# Side-chain substitutions in a minibinder against a glutathione S-transferase domain protein

The target is a glutathione S-transferase N-terminal domain-containing protein from Hyphomicrobiales.

Target sequence: MSDTVFKPSVYLLHGCPFCMKLRLFLLEAKLIDQVDILLVKSDSDELRHVKEKLAVYLPKVGFPTVELTPGQYMAESDDIIAWFAEGAGIDIETLPTFQDFASGIFNRHLGLYRENMQLKQQTT

Starting binder sequence: NQPNVRIDFKNPAVRKEMMREAEKDPEGAEAARINRKAKGGEAFAALNRIAQVYVRMLRRRAQ

Predicted structure:
Amino acid sequence: MSDTVFKPSVYLLHGCPFCMKLRLFLLEAKLIDQVDILLVKSDSDELRHVKEKLAVYLPKVGFPTVELTPGQYMAESDDIIAWFAEGAGIDIETLPTFQDFASGIFNRHLGLYRENMQLKQQTT
Amino acid sequence: NQPNVRIDFKNPAVRKEMMREAEKDPEGAEAARINRKAKGGEAFAALNRIAQVYVRMLRRRAQ
């Protein structure tokens, strides 16, 4: 089995904006077919099993996470994107759809989320 | 049955060592040549091959 070509495995959580950021990068960069995607639903038995698997390799389990080679994992969406972009010789600043999401829609989502949390604290 | 090794690929020093060490292996040297010359998916696949070679080398040394 040591001679088998390994494709990186990308673990994604449904509904996660950090995961969508990575997915969008992979799609626009035309790298999506170079990885294996595992998309996991929130509040599922599959999520519990994936978390248990990943906990063996990571001090804190989060999504997205990639298995770069068998048994070697990398977390944090921006670190994963940087690794893949560097490897493919891609300047992410030249990816307009990714940039619109990452610096626009994604940032706006985080801002609204934070505002909602602050408003909830004011009403409790 | 391969020994469990843990590598922090996000660390720039680790990435630099990976590239240097993998080139000592014939498969790694060819992948490095492709990674430097190619673009997009081919370069990406070559980087993944480089990482695989490096992990294999470290597992051999740990035995």
């Amino acid at each position: 089995m040591s001679d088998t070509v390994f494709k990186p495995s990308v673990y994604l959580l449904h509904g996660c904006p950090f995961c969508m950021k990575l997915r969008l990068f992979l799609l626009e960069a035309k790298l999506i077919d170079q990885v294996d995607i595992l998309l996991v639903k929130s509040d599922s038995d599959e999520l519990r099993h994936v978390k248990e698997k990943l906990a063996v390799y990571l001090p804190k389990v989060g999504f997205p996470t990639v298995e770069l080679t068998p048994g070697q994992y990398m977390a944090e969406s921006d670190d994963i994107i940087a690794w893949f972009a560097e490897g493919a010789g891609i300047d992410i600043e030249t990816l307009p759809t990714f940039q619109d999401f990452a610096s626009g829609i994604f940032n706006r989502h985080l801002g609204l989320y934070r505002e909602n949390m602050q408003l909830k604290q004011q009403t409790t | 049955n391969q020994p469990n090794v843990r590598i922090d690929f996000k660390n720039p020093a680790v990435r630099k060592e990976m590239m240097r060490e993998a080139e000592k292996d014939p498969e790694g040297a060819e992948a490095a040549r492709i990674n430097r010359k190619a673009k997009g998916g081919e370069a990406f696949a070559a980087l993944n091959r480089i990482a695989q070679v490096y992990v294999r080398m470290l597992r051999r040394r740990a035995q």

All structures and binding effects here are computed from modelled interfaces, not measured.

## Round 1: I7V and N48T

With I7V and N48T, the binder is expected to bind much more tightly. In the binder's opening loop, V7 keeps isoleucine's packing and backbone hydrogen bond with target Q72. In helix 3, T48 rests on target P8, as asparagine did. Binder A51 gains contact with target W83, while binder F44 loses target V35.

Threonine's methyl group may suit the nonpolar proline ring, but the contacts hardly explain so large a gain, and neither substitution is tested alone. Both enter the working design.

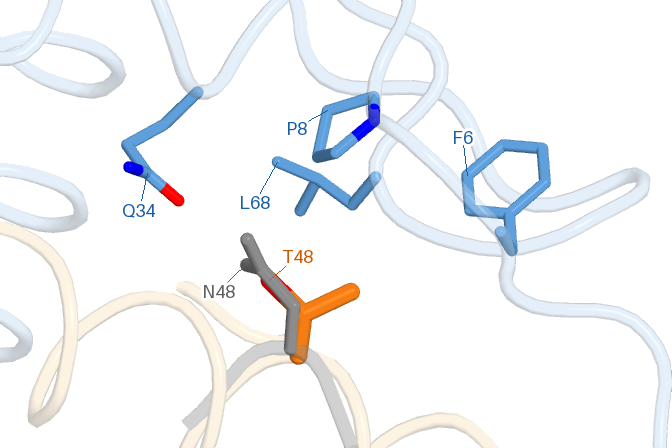
N48T near target F6, P8, Q34 and L68, with the old side chain gray, the new one orange and target residues blue. Here and below, any dashes link polar atoms that lie close in one sampled model; only those that persist from model to model count as bonds in the text.

## Round 2: F44R

For the F44R variant, the predicted result is a large loss of binding relative to the working design. In helix 3, F44 lies against target P8, Q34, F84 and A88. Arginine leaves P8 and Q34 and hydrogen-bonds to the backbone of target W83, while binder M18, N35 and A43 lose contacts. A long, charged side chain probably fits this largely nonpolar patch poorly. F44 stays.

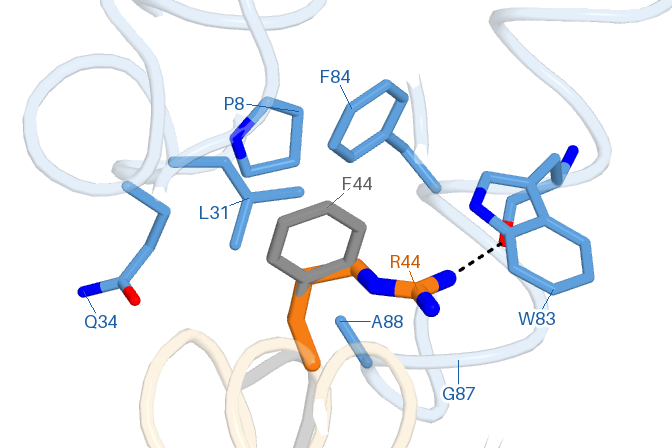
F44R among target P8, Q34, W83, F84 and A88.

## Round 3: F9D

Checked in silico, F9D looks like a major downgrade. From the binder's opening loop, F9 packs against target L68, Q72 and W83. The aspartate variant cannot be placed reliably, so its contacts are unknown. Trading an aromatic ring for a short carboxylate plausibly sacrifices hydrophobic packing, and F9 is kept.

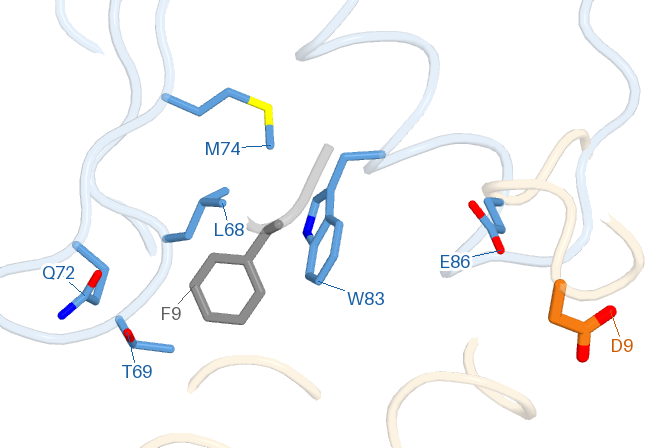
F9D laid onto the earlier design's pose, near target L68, Q72 and W83.

## Round 4: G40Y and A51S

Predicted binding after G40Y and A51S is far weaker. The binder's loop residue G40 makes a backbone hydrogen bond with target A88, and A51 in helix 3 touches target W83. No dependable arrangement emerges for the variant. Tyrosine could crowd the close backbone approach, or serine could make a nonpolar contact too polar, but their effects cannot be separated. Neither is carried forward.

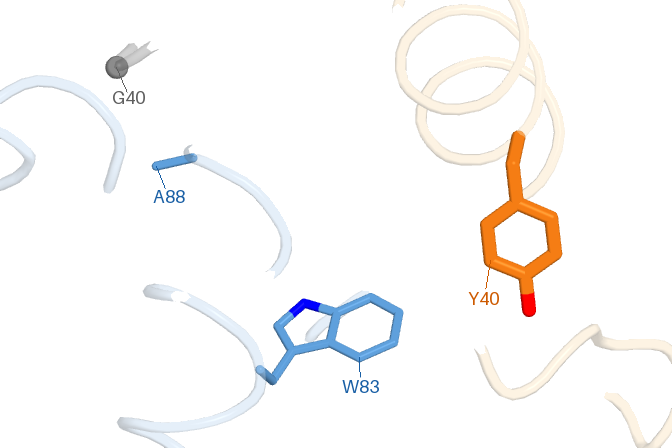
G40Y laid onto the earlier design's pose, beside target W83 and A88.

## Round 5: F9W

Judged against the working design, F9W confers greatly diminished binding in the model. The binder shifts, and position 9 exchanges target L68, Q72 and W83 for E93, P96 and Q99. Binder V7 also loses its hold on target Q72. The larger ring may not fit the original site, suggesting that size matters as well as aromatic character. F9 remains.

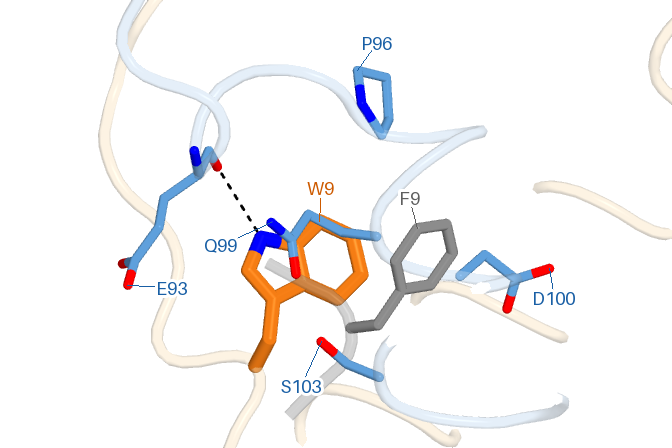
F9W near target E93, P96 and Q99, with the old binder laid onto the new pose.

## Round 6: K10W and F44Y

Incorporating K10W and F44Y is predicted to reduce affinity sharply. The binder's loop residue K10 lies against target M74 and forms a salt bridge with target D79, which neutral tryptophan cannot replace. Tyrosine adds a hydroxyl to the ring facing target P8 and F84. The variant's placement is uncertain, and this round cannot apportion the loss. Both substitutions are dropped.

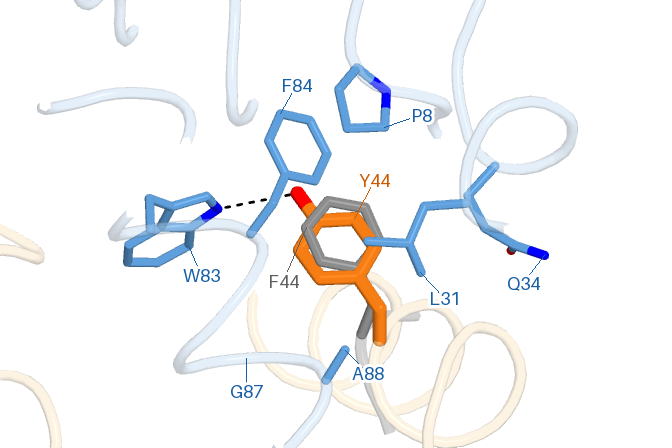
F44Y near target P8, L31, Q34 and F84.

## Round 7: V5E

With V5E, the binder is expected to bind less tightly. This loop position hydrogen-bonds to target Q72 through its backbone, and glutamate preserves that bond. Farther away, binder F44 gains target V35 and binder A51 loses target W83. The local contacts do not explain the decline. V5 is retained.

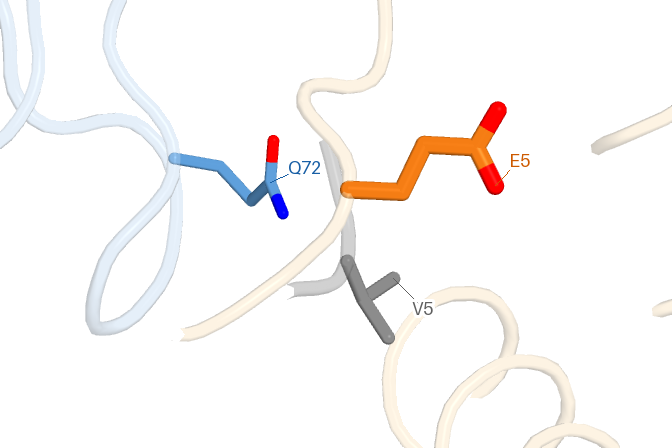
V5E beside target Q72.

## Round 8: F44Y

When F44Y is examined alone, the result is a loss of predicted binding. Tyrosine keeps target P8, F84 and A88, leaves Q34, and adds contacts that include a hydrogen bond to target W83. That bond apparently does not repay the cost of accommodating a longer, more polar side chain. The loss is milder than in round 6, suggesting that K10W contributes there. F44 stays.

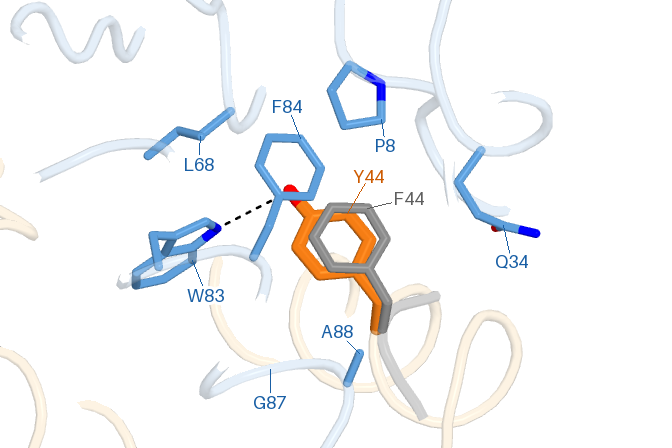
F44Y among target P8, Q34, W83, F84 and G87.

## Round 9: A43G and T48K

Checked computationally, A43G with T48K looks like a severe downgrade. In helix 3 of the working design, A43 touches target A88 and T48 touches target P8, but the variant yields no trustworthy structure of the complex. Glycine removes a packing methyl and can loosen a helix, while lysine brings charge to a nonpolar surface. Either could be responsible, and neither is kept.

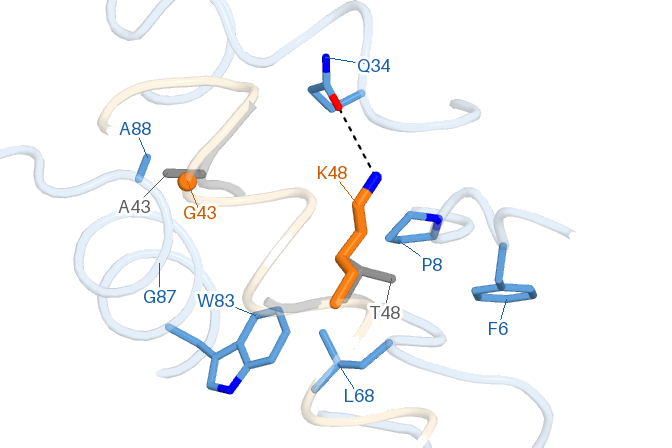
T48K and A43G near target F6, P8, W83 and A88.

## Round 10: F44S

Predicted binding after F44S is about the same. Serine gives up the ring's packing and only grazes target L31, F84, G87 and A88, so the contacts do not account for the tie. Together with arginine and tyrosine, it suggests that this site tolerates a small side chain better than a long polar one. The working design keeps F44.

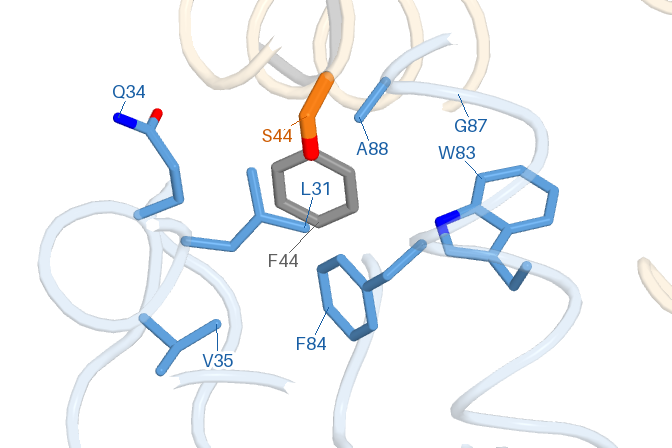
F44S near target L31, F84, G87 and A88.

## Round 11: T48I

Judged against the working design, T48I confers improved predicted binding. Isoleucine retains threonine's contact with target P8 and also reaches target W83. Replacing a hydroxyl with a larger hydrocarbon group probably helps span these nonpolar rings.

Among other adjustments, binder F9 gains a backbone hydrogen bond to target W83, while binder M18 and A51 lose contact with that residue. I48 joins the working design.

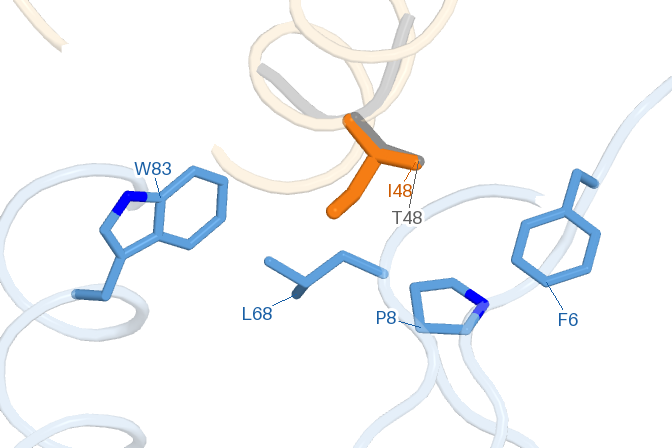
T48I among target F6, P8, L68 and W83.

## Round 12: L47Y

Incorporating L47Y is predicted to boost affinity. In helix 3, tyrosine preserves leucine's packing against target W83 and G87 and adds a hydrogen bond to target E86. It seems well suited to a spot where nonpolar surface meets an acidic side chain.

Binder K10 also gains a hydrogen bond to the backbone of target A75, and binder A51 returns to target W83, although F9's recent backbone bond disappears. Y47 is carried forward.

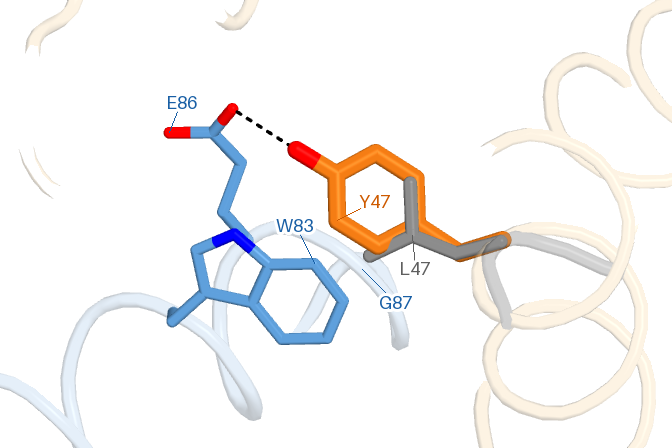
L47Y beside target W83, E86 and G87.

## Round 13: R49T

With R49T, the binder is expected to bind about as tightly. R49 in helix 3 only brushes target V5, and threonine makes no consistent contact. The position appears to contribute little to the interface, and R49 stays.

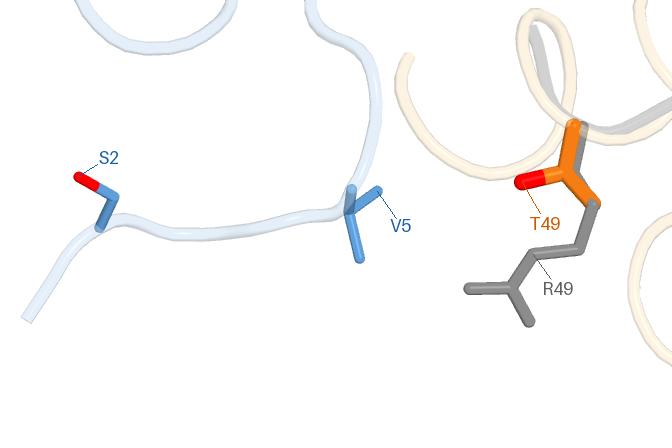
R49T near target S2 and V5.

## Round 14: F44W and A45Q

For F44W with A45Q, the computed result is a large loss of binding. Compared with phenylalanine, W44 gives up target P8, V35 and A88 and leans against W83 and G87. Next along helix 3, Q45 hydrogen-bonds to target Q34, which alanine scarcely reached. An oversized ring would fit the earlier results at position 44, but glutamine's role is not isolated. Both are set aside.

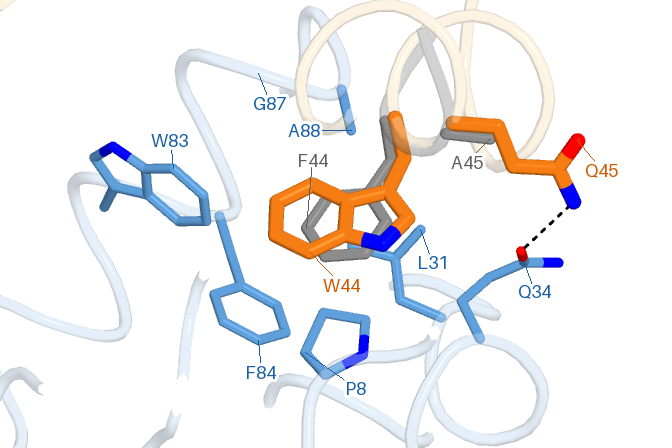
F44W and A45Q among target P8, L31, Q34, W83 and F84.

## Round 15: P3V

Checked in silico, P3V looks like a wash. Near the binder's N-terminus, P3 makes only glancing contact with target Y57, and valine finds no steady partner. Neither side chain seems important to binding, so P3 remains.

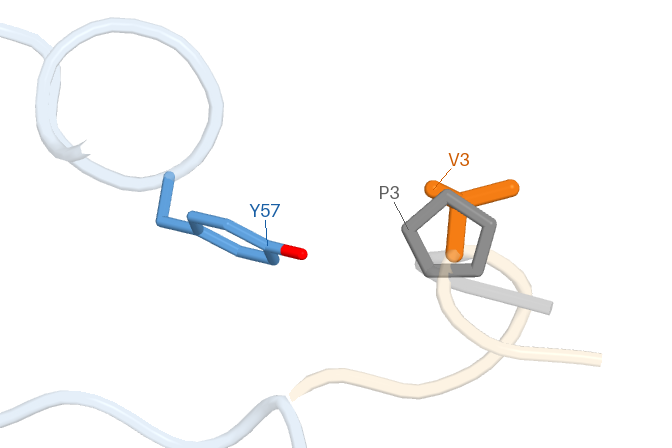
P3V beside target Y57.

## Round 16: F9V and Y47W

Predicted binding after F9V and Y47W is weaker. V9 keeps target W83 and picks up M74, but loses L68 and Q72. W47 still covers target W83 and G87, but trades the hydrogen bond to target E86 for one to the W83 backbone. Reduced packing at position 9, the lost hydroxyl at position 47, or both may explain the decline. Neither is adopted.

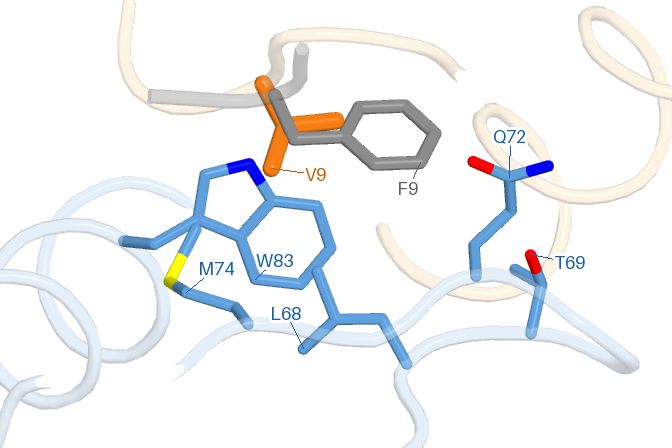
F9V near target L68, Q72, M74 and W83.

## The resulting design

The best design in this series carries I7V, L47Y and N48I relative to the start, and is predicted to bind far better, with a confidently modelled interface.

Final binder sequence: NQPNVRVDFKNPAVRKEMMREAEKDPEGAEAARINRKAKGGEAFAAYIRIAQVYVRMLRRRAQ

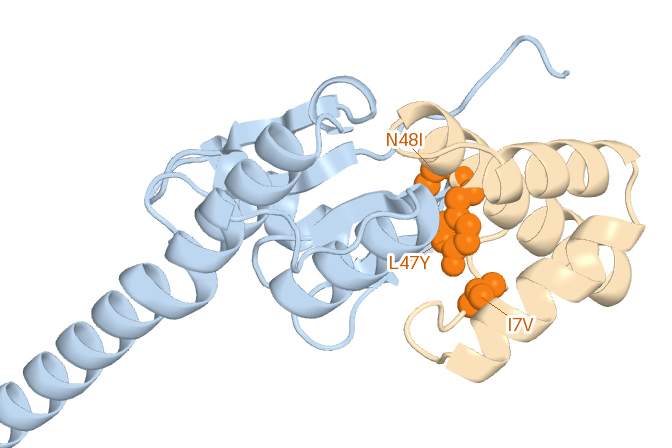
The whole final complex, with the target pale blue, the binder pale orange and the side chains changed by I7V, L47Y and N48I as orange spheres.

## What this target wants from a binder

The predictions favor nonpolar packing around target P8 and W83, with polar partners at its edge. The clearest single gains come from isoleucine at binder position 48, which spans those residues, and tyrosine at 47, which also hydrogen-bonds to target E86. Binder position 9 favors phenylalanine over aspartate or tryptophan. Position 44 packs broadly as phenylalanine and tolerates serine, but every larger residue tried there accompanies a predicted loss.

Around this core, the modelled binder holds target Q72 through the backbones of V5 and V7, and pairs K10 and R15 with target D79 and E86. The predictions favor keeping K10 positive and binder G40, A43 and A51 as they are, although that evidence comes from paired substitutions. Binder positions 3 and 49 appear more permissive.

The choices to avoid, according to the predictions, are acidic residues at binder positions 5 and 9, extra bulk at 9 and 44, and possibly charge at 48. An added hydrogen bond looks most useful when the existing packing survives.